Mutating a minibinder against a DUF2787 protein

The target is a DUF2787 domain-containing protein from an unclassified Pseudoalteromonas. Its binding site consists of a helical face and the neighbouring strands and loops, where hydrophobic side chains lie among polar and acidic ones.

Target sequence: MNIIKPTYLTVSDDLLAIIRKLVVDIIKPTDKCINLSFQDTDYSYEKGGFHPVFINLEKTEDNWRLITFTDCHAINHEGELRQEIDLNFKTGEVYLLGCGLLKNDAAQSLCELAITNFTTYFEMDVYIITVDAN

Starting minibinder, 84 residues: MSKERVKELIEMLKNPESKKEVVKEFAEMGPDERKELAIEILIEVAEEQGDDELVEEIRDFAPKRSWEYLLYKAVVYLEEGKEN

The predicted pose of the binder on its target:
Amino acid sequence: MNIIKPTYLTVSDDLLAIIRKLVVDIIKPTDKCINLSFQDTDYSYEKGGFHPVFINLEKTEDNWRLITFTDCHAINHEGELRQEIDLNFKTGEVYLLGCGLLKNDAAQSLCELAITNFTTYFEMDVYIITVDAN
Amino acid sequence: MSKERVKELIEMLKNPESKKEVVKEFAEMGPDERKELAIEILIEVAEEQGDDELVEEIRDFAPKRSWEYLLYKAVVYLEEGKEN
Repeated sequence: MNIIKPTYLTVSDDLLAIIRKLVVDIIKPTDKCINLSFQDTDYSYEKGGFHPVFINLEKTEDNWRLITFTDCHAINHEGELRQEIDLNFKTGEVYLLGCGLLKNDAAQSLCELAITNFTTYFEMDVYIITVDAN
Repeated sequence: MSKERVKELIEMLKNPESKKEVVKEFAEMGPDERKELAIEILIEVAEEQGDDELVEEIRDFAPKRSWEYLLYKAVVYLEEGKEN
């Protein structure tokens, strides 16, 4: 599986390696989209924990590309989720709750922190993982 | 945590290699400790910038936000403070 490195936001090799590992035995030649979810079963509005993370990839010209990386938090006891940070790899824009869309150095620094958090927590094995390819 | 250690963590957040060590330190704490340290870091960033208005804003919103959000805000303020 080939994942093209994003142009507008730098991502770690650790992130790409995690994605390849999770999807290599699942994807079919006809698949065009991958959606990954990472959820801590102990996470709740009341107790906290590690935030759910959602990653989307799309296939373009036989190569896979990262599209979004989204971190969410629960807003109520029913578990309704709201975006906290969203990395848009197609535009290089990073959304942060309360700040809106950020670009350039701030966006890259947020991207770096968000990805570092994710790969660190993944290595700690805190997530239940869902992979959907279609 | 000591003010000297908080300042050290702030410097580590500025560099990609050492940023991972800050994240590991946070991940190994309990939830209340993470929140307290994140608040300390964020206030110290604002104080180093001499921005008393920002310190007051942080004191208002920080109790209402996750420790992860507070670290994201610290990174934003550090980037906005790079004026030379």

At the start, binder helix 2 runs along the target helix from E112 to M124, while binder helix 5 covers target I85, L96, L110 and L113. All structures here are computed, and each binding outcome comes from scoring a modelled interface, not from measurement. Each mutant is made from the baseline, the best design so far, and its mutations are kept only if it scores higher.

1. K24→F, in binder helix 2, is predicted to weaken binding. The lysine only grazes target T120, whereas the phenylalanine rests against it. Contacts also shift elsewhere: binder K19 stops packing against target E112, and binder V76 trades target L110 for L102. Covering a small polar residue with a large ring apparently offers too little in return.

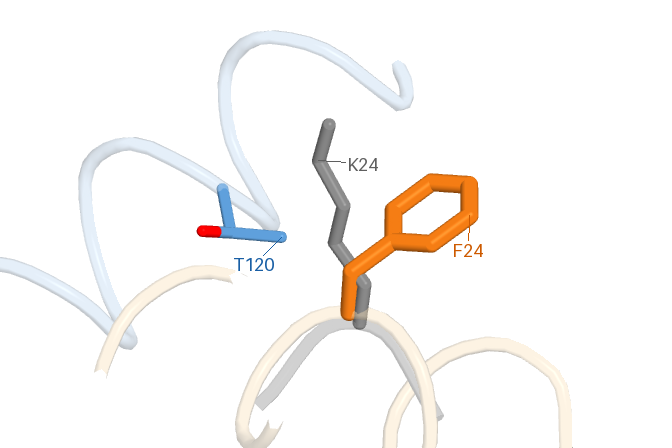
K24→F beside target T120, with the old side chain in gray, the new one in orange and the target in blue. Here and below, any dashes link polar atoms that lie close in one sampled model; the discussion ignores those that don't recur across predictions.

2. With K19→D in helix 2 and S66→Y in a loop, the mutant scores far below the baseline. Binder K19 forms a salt bridge with target E112, and the aspartate replaces this with two neighbouring negative charges. The tyrosine adds packing against target H51 and H73, where the serine made little contact. Charge reversal is the likelier cause, although the two mutations are not separated.

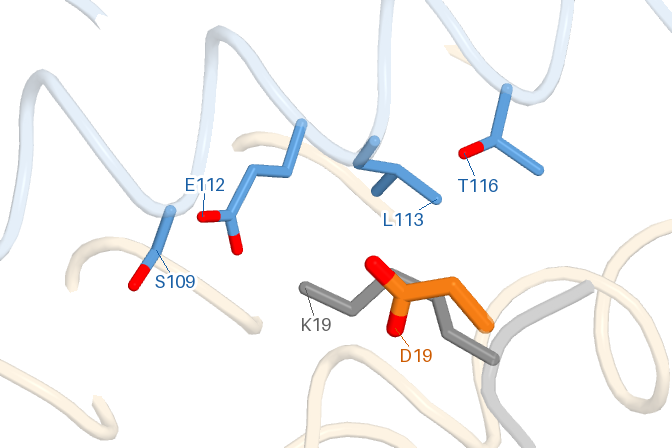
K19→D with target S109, E112, L113 and T116.

3. The mutant carrying P16→N in helix 2 and Y72→W in helix 5 is predicted to bind worse. The asparagine gains a hydrogen bond to target E112. Binder Y72 sits among target I85, L96, L110, L113 and A114; tryptophan keeps most of these but leaves A114 and meets the target's acidic D71 and E84. The larger ring may fit this pocket less well.

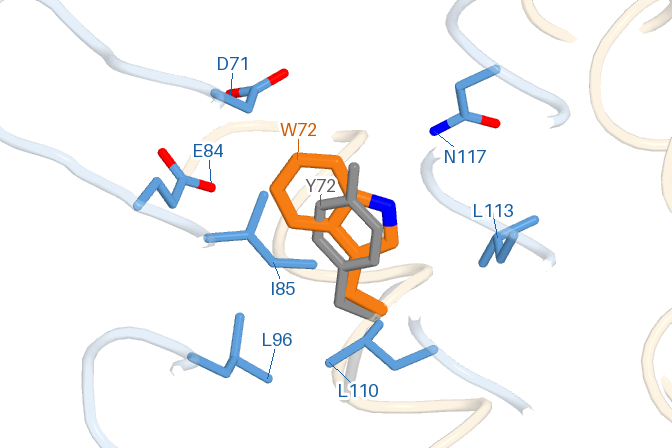
Y72→W among target D71, E84, I85, L96, L110, L113 and N117.

4. When P16→N is paired with A27→G, also in helix 2, the modelled interface improves. The asparagine lies against target E112, which proline scarcely reached. Glycine gives up most of alanine's contact with target Y121 and M124, but binder V23 now packs against Y121 and makes a backbone hydrogen bond to it. The helix may be settling differently, though neither mutation can take sole credit. Both enter the baseline.

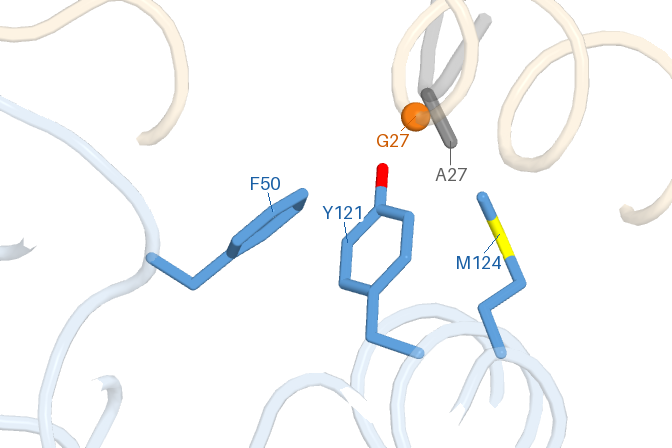
A27→G near target F50, Y121 and M124.

5. L71→E and Y72→H, both in helix 5, make the design much less likely to bind, by the model. The glutamate contacts target L113 more fully than leucine did and hydrogen-bonds to target N117. Histidine keeps the tyrosine's hydrogen bond to N117 but loses the one to target D71, along with packing against target L96 and A114. An underfilled pocket and a charge beside a hydrophobic residue could both contribute.

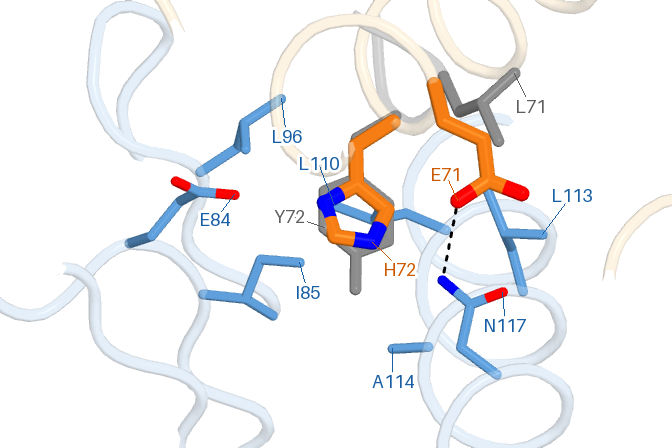
L71→E and Y72→H with target I85, L96, L110, L113, A114 and N117.

6. V23→Q, in helix 2, is predicted to weaken binding greatly. Valine lies against target T116, N117, T120 and Y121. Glutamine reaches target L113 and adds a hydrogen bond to Y121, but no longer packs against T116 or Y121. This suggests that a compact nonpolar side chain suits the spot better than a flexible amide, which must shed water to bind.

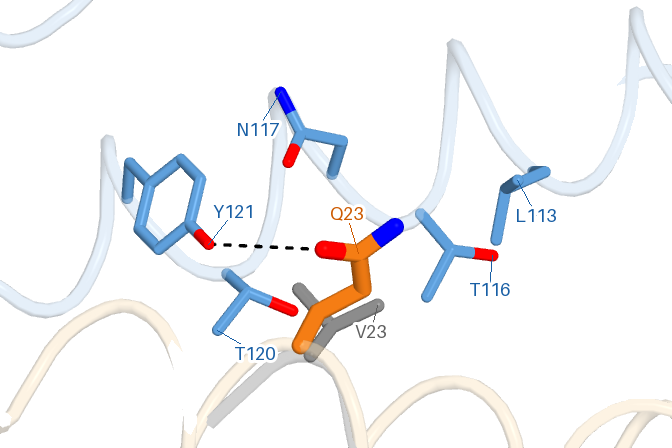
V23→Q facing target L113, T116, N117, T120 and Y121.

7. E68→K, in helix 5, scores far below the baseline. Glutamate hydrogen-bonds to the backbone of target H51. Lysine loses that bond, forms a salt bridge with target D71 and reaches target N117 and Y121, while binder Y72 loses its own hydrogen bond to D71. The new charge pair looks attractive, but seems not to repay the interactions it displaces.

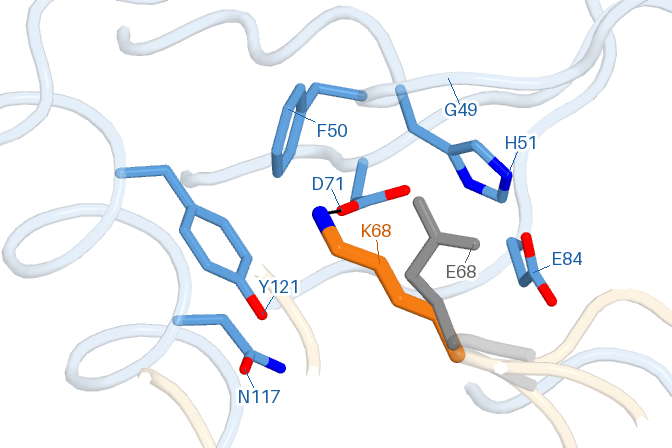
E68→K with target H51, D71, N117 and Y121.

8. With V23→N in helix 2 and V75→L in helix 5, the modelled interface deteriorates sharply. Asparagine hydrogen-bonds to target N117 but loses valine's contacts with target T116 and Y121. Leucine keeps target S109 and L113 and adds L110. The result resembles mutant 6 and again suggests a cost for an amide at binder position 23, although the leucine may share responsibility.

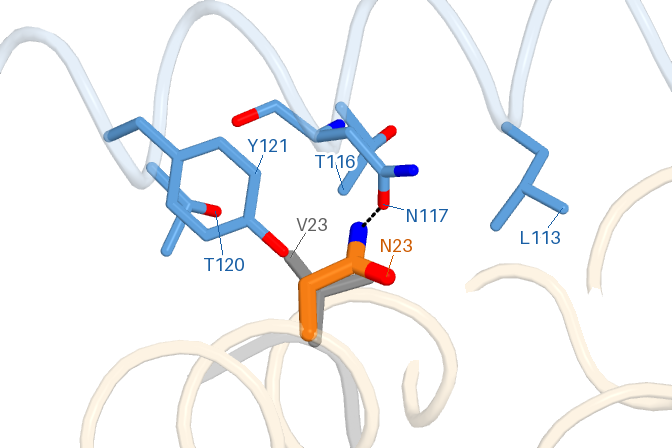
V23→N facing target L113, T116, N117, T120 and Y121.

9. The mutant combining G30→S in a loop with E79→A and K82→R in helix 5 is predicted to bind better. Binder E79 hydrogen-bonds to target S109 but sits near the negative charge of target D105. Alanine sacrifices the bond and removes the charge, while still touching target D105 and A106. Binder positions 30 and 82 have no stable contact before or after, so relief of repulsion is a plausible explanation, though it is not tested alone. All three mutations are carried forward.

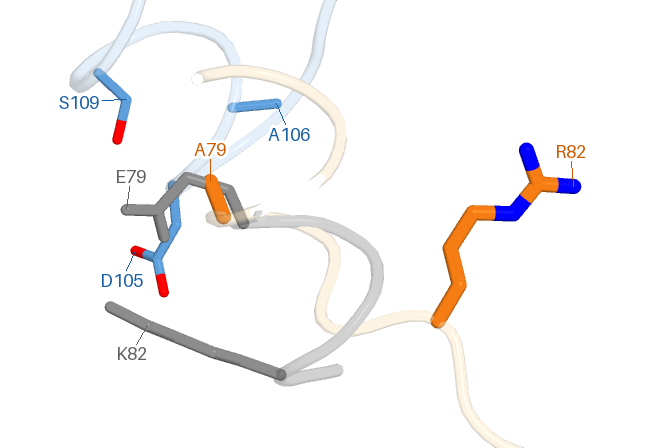
Binder mutations E79→A and K82→R, with target D105, A106 and S109.

10. Y72→L, in helix 5, is predicted to bind far worse. Leucine retains target I85, L113 and A114 but loses L96 and L110, and it cannot make tyrosine's hydrogen bonds to target D71 and N117. As a single mutation, this is good evidence that hydrophobicity alone is insufficient here. The pocket appears to favor both the ring's reach and its hydroxyl.

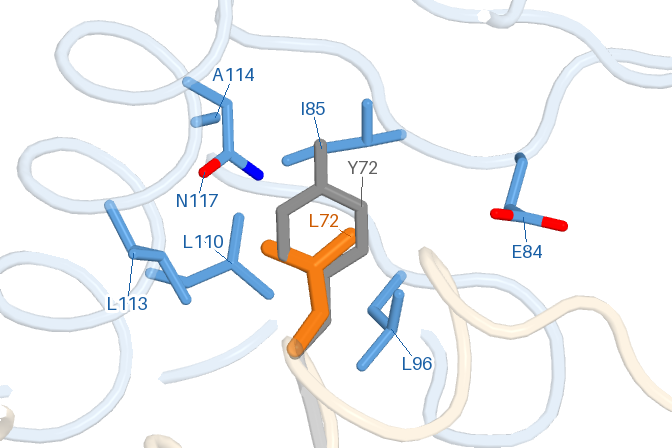
Y72→L among target I85, L96, L110, L113, A114 and N117.

11. R34→V in helix 3, with Y72→M and V75→N in helix 5, leaves the design much less likely to bind, by the model. Shortening binder R34 removes its contact with target F50, which binder W67 also loses. Methionine lacks the tyrosine's hydrogen bonds and its packing against target L96. Asparagine hydrogen-bonds to target S109 but places a polar group against target L113. Any of these could matter, and the loss of tyrosine echoes mutant 10.

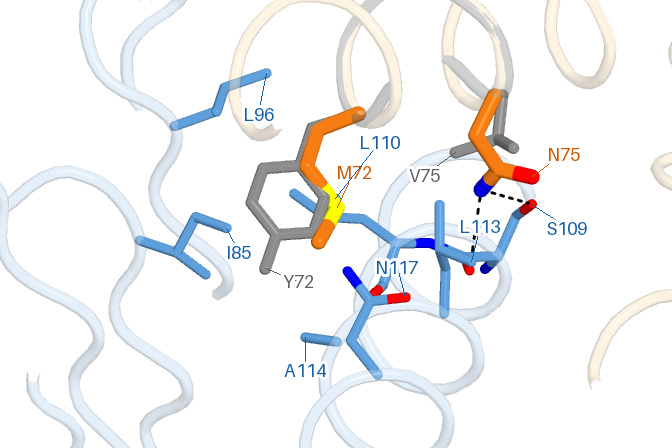
Y72→M and V75→N with target I85, L96, S109, L110, L113, A114 and N117.

12. N16→R in helix 2 and R34→W in helix 3 together score far below the baseline. Beforehand, binder N16 only brushes target E112, and binder R34 leans on target F50. The model cannot place this mutant reliably on the target, so there are no trustworthy new contacts to explain the result.

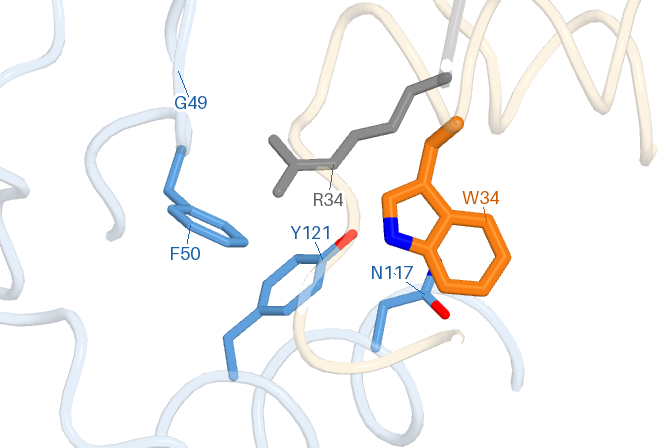
R34→W with target G49, F50, N117 and Y121.

13. G27→L, in helix 2, is predicted to strengthen binding. Leucine packs against target Y121, which glycine hardly touches. Binder V23 releases target T116 and Y121, while binder N16 and K19 gain packing against target E112, and K19 hydrogen-bonds to target S109. The benefit may come from nonpolar contact with the aromatic ring, from adjustments along the helix, or from both. The leucine joins the baseline.

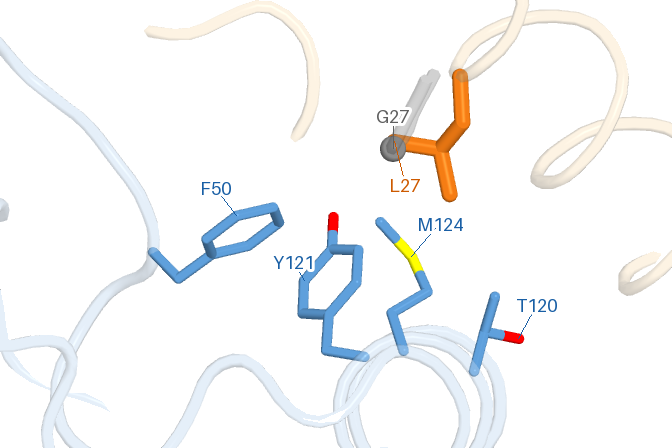
G27→L near target F50, T120, Y121 and M124.

14. With L27→F in helix 2, and Y69→L and E80→D in helix 5, the modelled interface deteriorates greatly. Phenylalanine spreads from target Y121 onto T120 and M124. At binder position 69, leucine keeps target E84 and L96 but loses both the packing against target L97 and the hydrogen bond to its backbone. Binder position 80 stays peripheral. Losing the hold on L97 is a reasonable explanation, but the other mutations cannot be excluded.

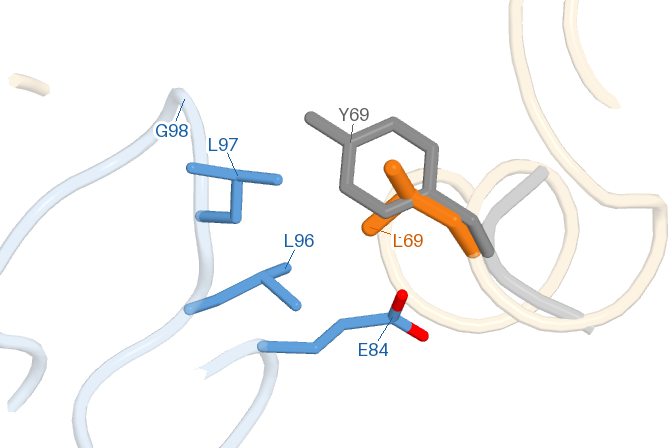
Y69→L beside target E84, L96, L97 and G98.

15. The mutant with L27→F in helix 2 and V76→F in helix 5 is predicted to bind much worse. Binder F27 again covers target T120, Y121 and M124, while binder V23 shifts from target N117 and T120 to T116. At binder position 76, the ring keeps target L102 but exchanges L110 for C99. Either ring may be too bulky to let the helices sit as before.

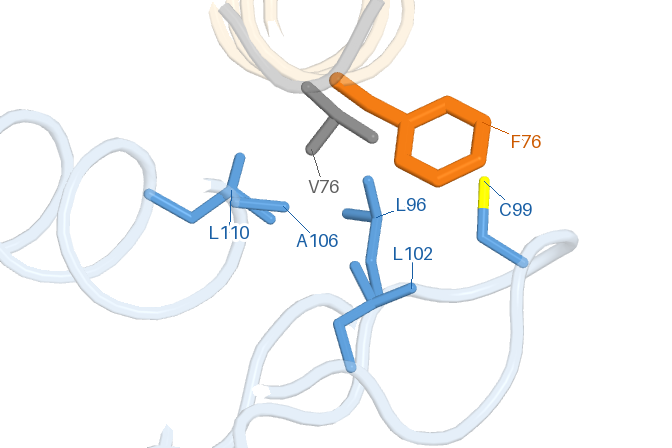
V76→F with target L96, C99, L102, A106 and L110.

16. L13→Q in helix 1, with K20→Y and V23→L in helix 2, scores far below the baseline. Before mutation, binder L13 makes only glancing contact with target S109, binder K20 forms salt bridges with target D14 and E123, and binder V23 rests on target N117 and T120. Tyrosine cannot supply those salt bridges, but the mutant's position on the target is too uncertain to establish a cause.

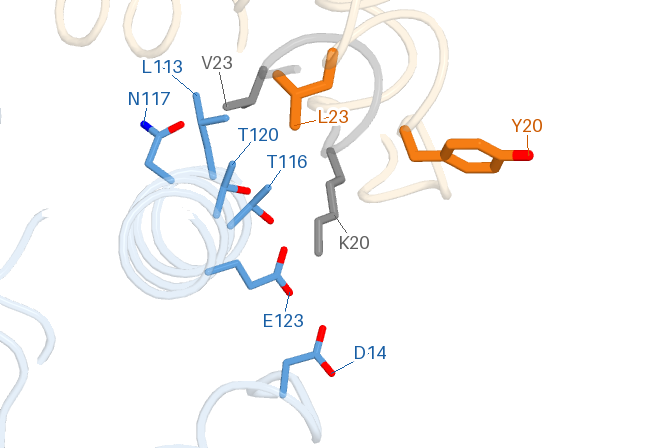
K20→Y and V23→L laid onto the baseline's pose, with target D14, L113, T116, N117, T120 and E123.

The best design overall is mutant 13, which is predicted to bind far better than the starting design. Relative to the start, it carries P16→N, A27→L, G30→S, E79→A and K82→R.

Final sequence: MSKERVKELIEMLKNNESKKEVVKEFLEMSPDERKELAIEILIEVAEEQGDDELVEEIRDFAPKRSWEYLLYKAVVYLAEGREN

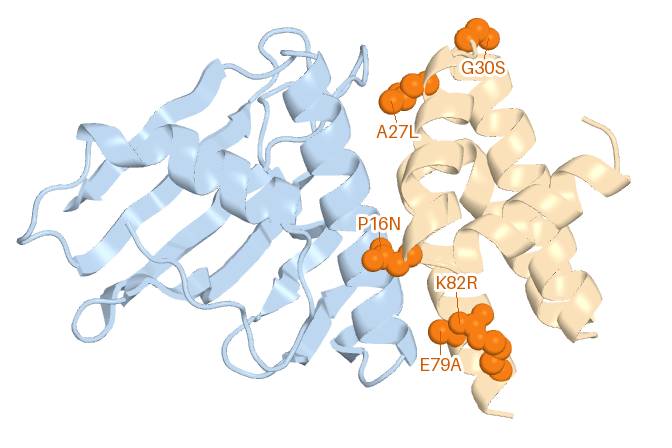
The final complex, with the target in pale blue, the binder in pale orange and side chains that differ from the start as orange spheres.

Against this target, the predictions favor an interface carried by two binder helices. On helix 5, they favor tyrosine at position 72, filling the hydrophobic pocket and hydrogen-bonding to target N117, and glutamate over lysine at 68. Evidence from combined mutations also supports tyrosine at binder position 69 to reach target L97, valines at 75 and 76, and a small neutral residue at 79 beside target D105.

On helix 2, the predictions favor compact valine at 23 and leucine at 27 against target Y121, with less direct support for lysines at 19 and 20 facing the target's acidic residues. They argue against replacing binder Y72 or putting an amide at 23, and more tentatively against an acid at 19 or phenylalanine at 27 or 76. An added hydrogen bond or salt bridge does not by itself improve predicted binding, so each should be weighed against the contacts it displaces.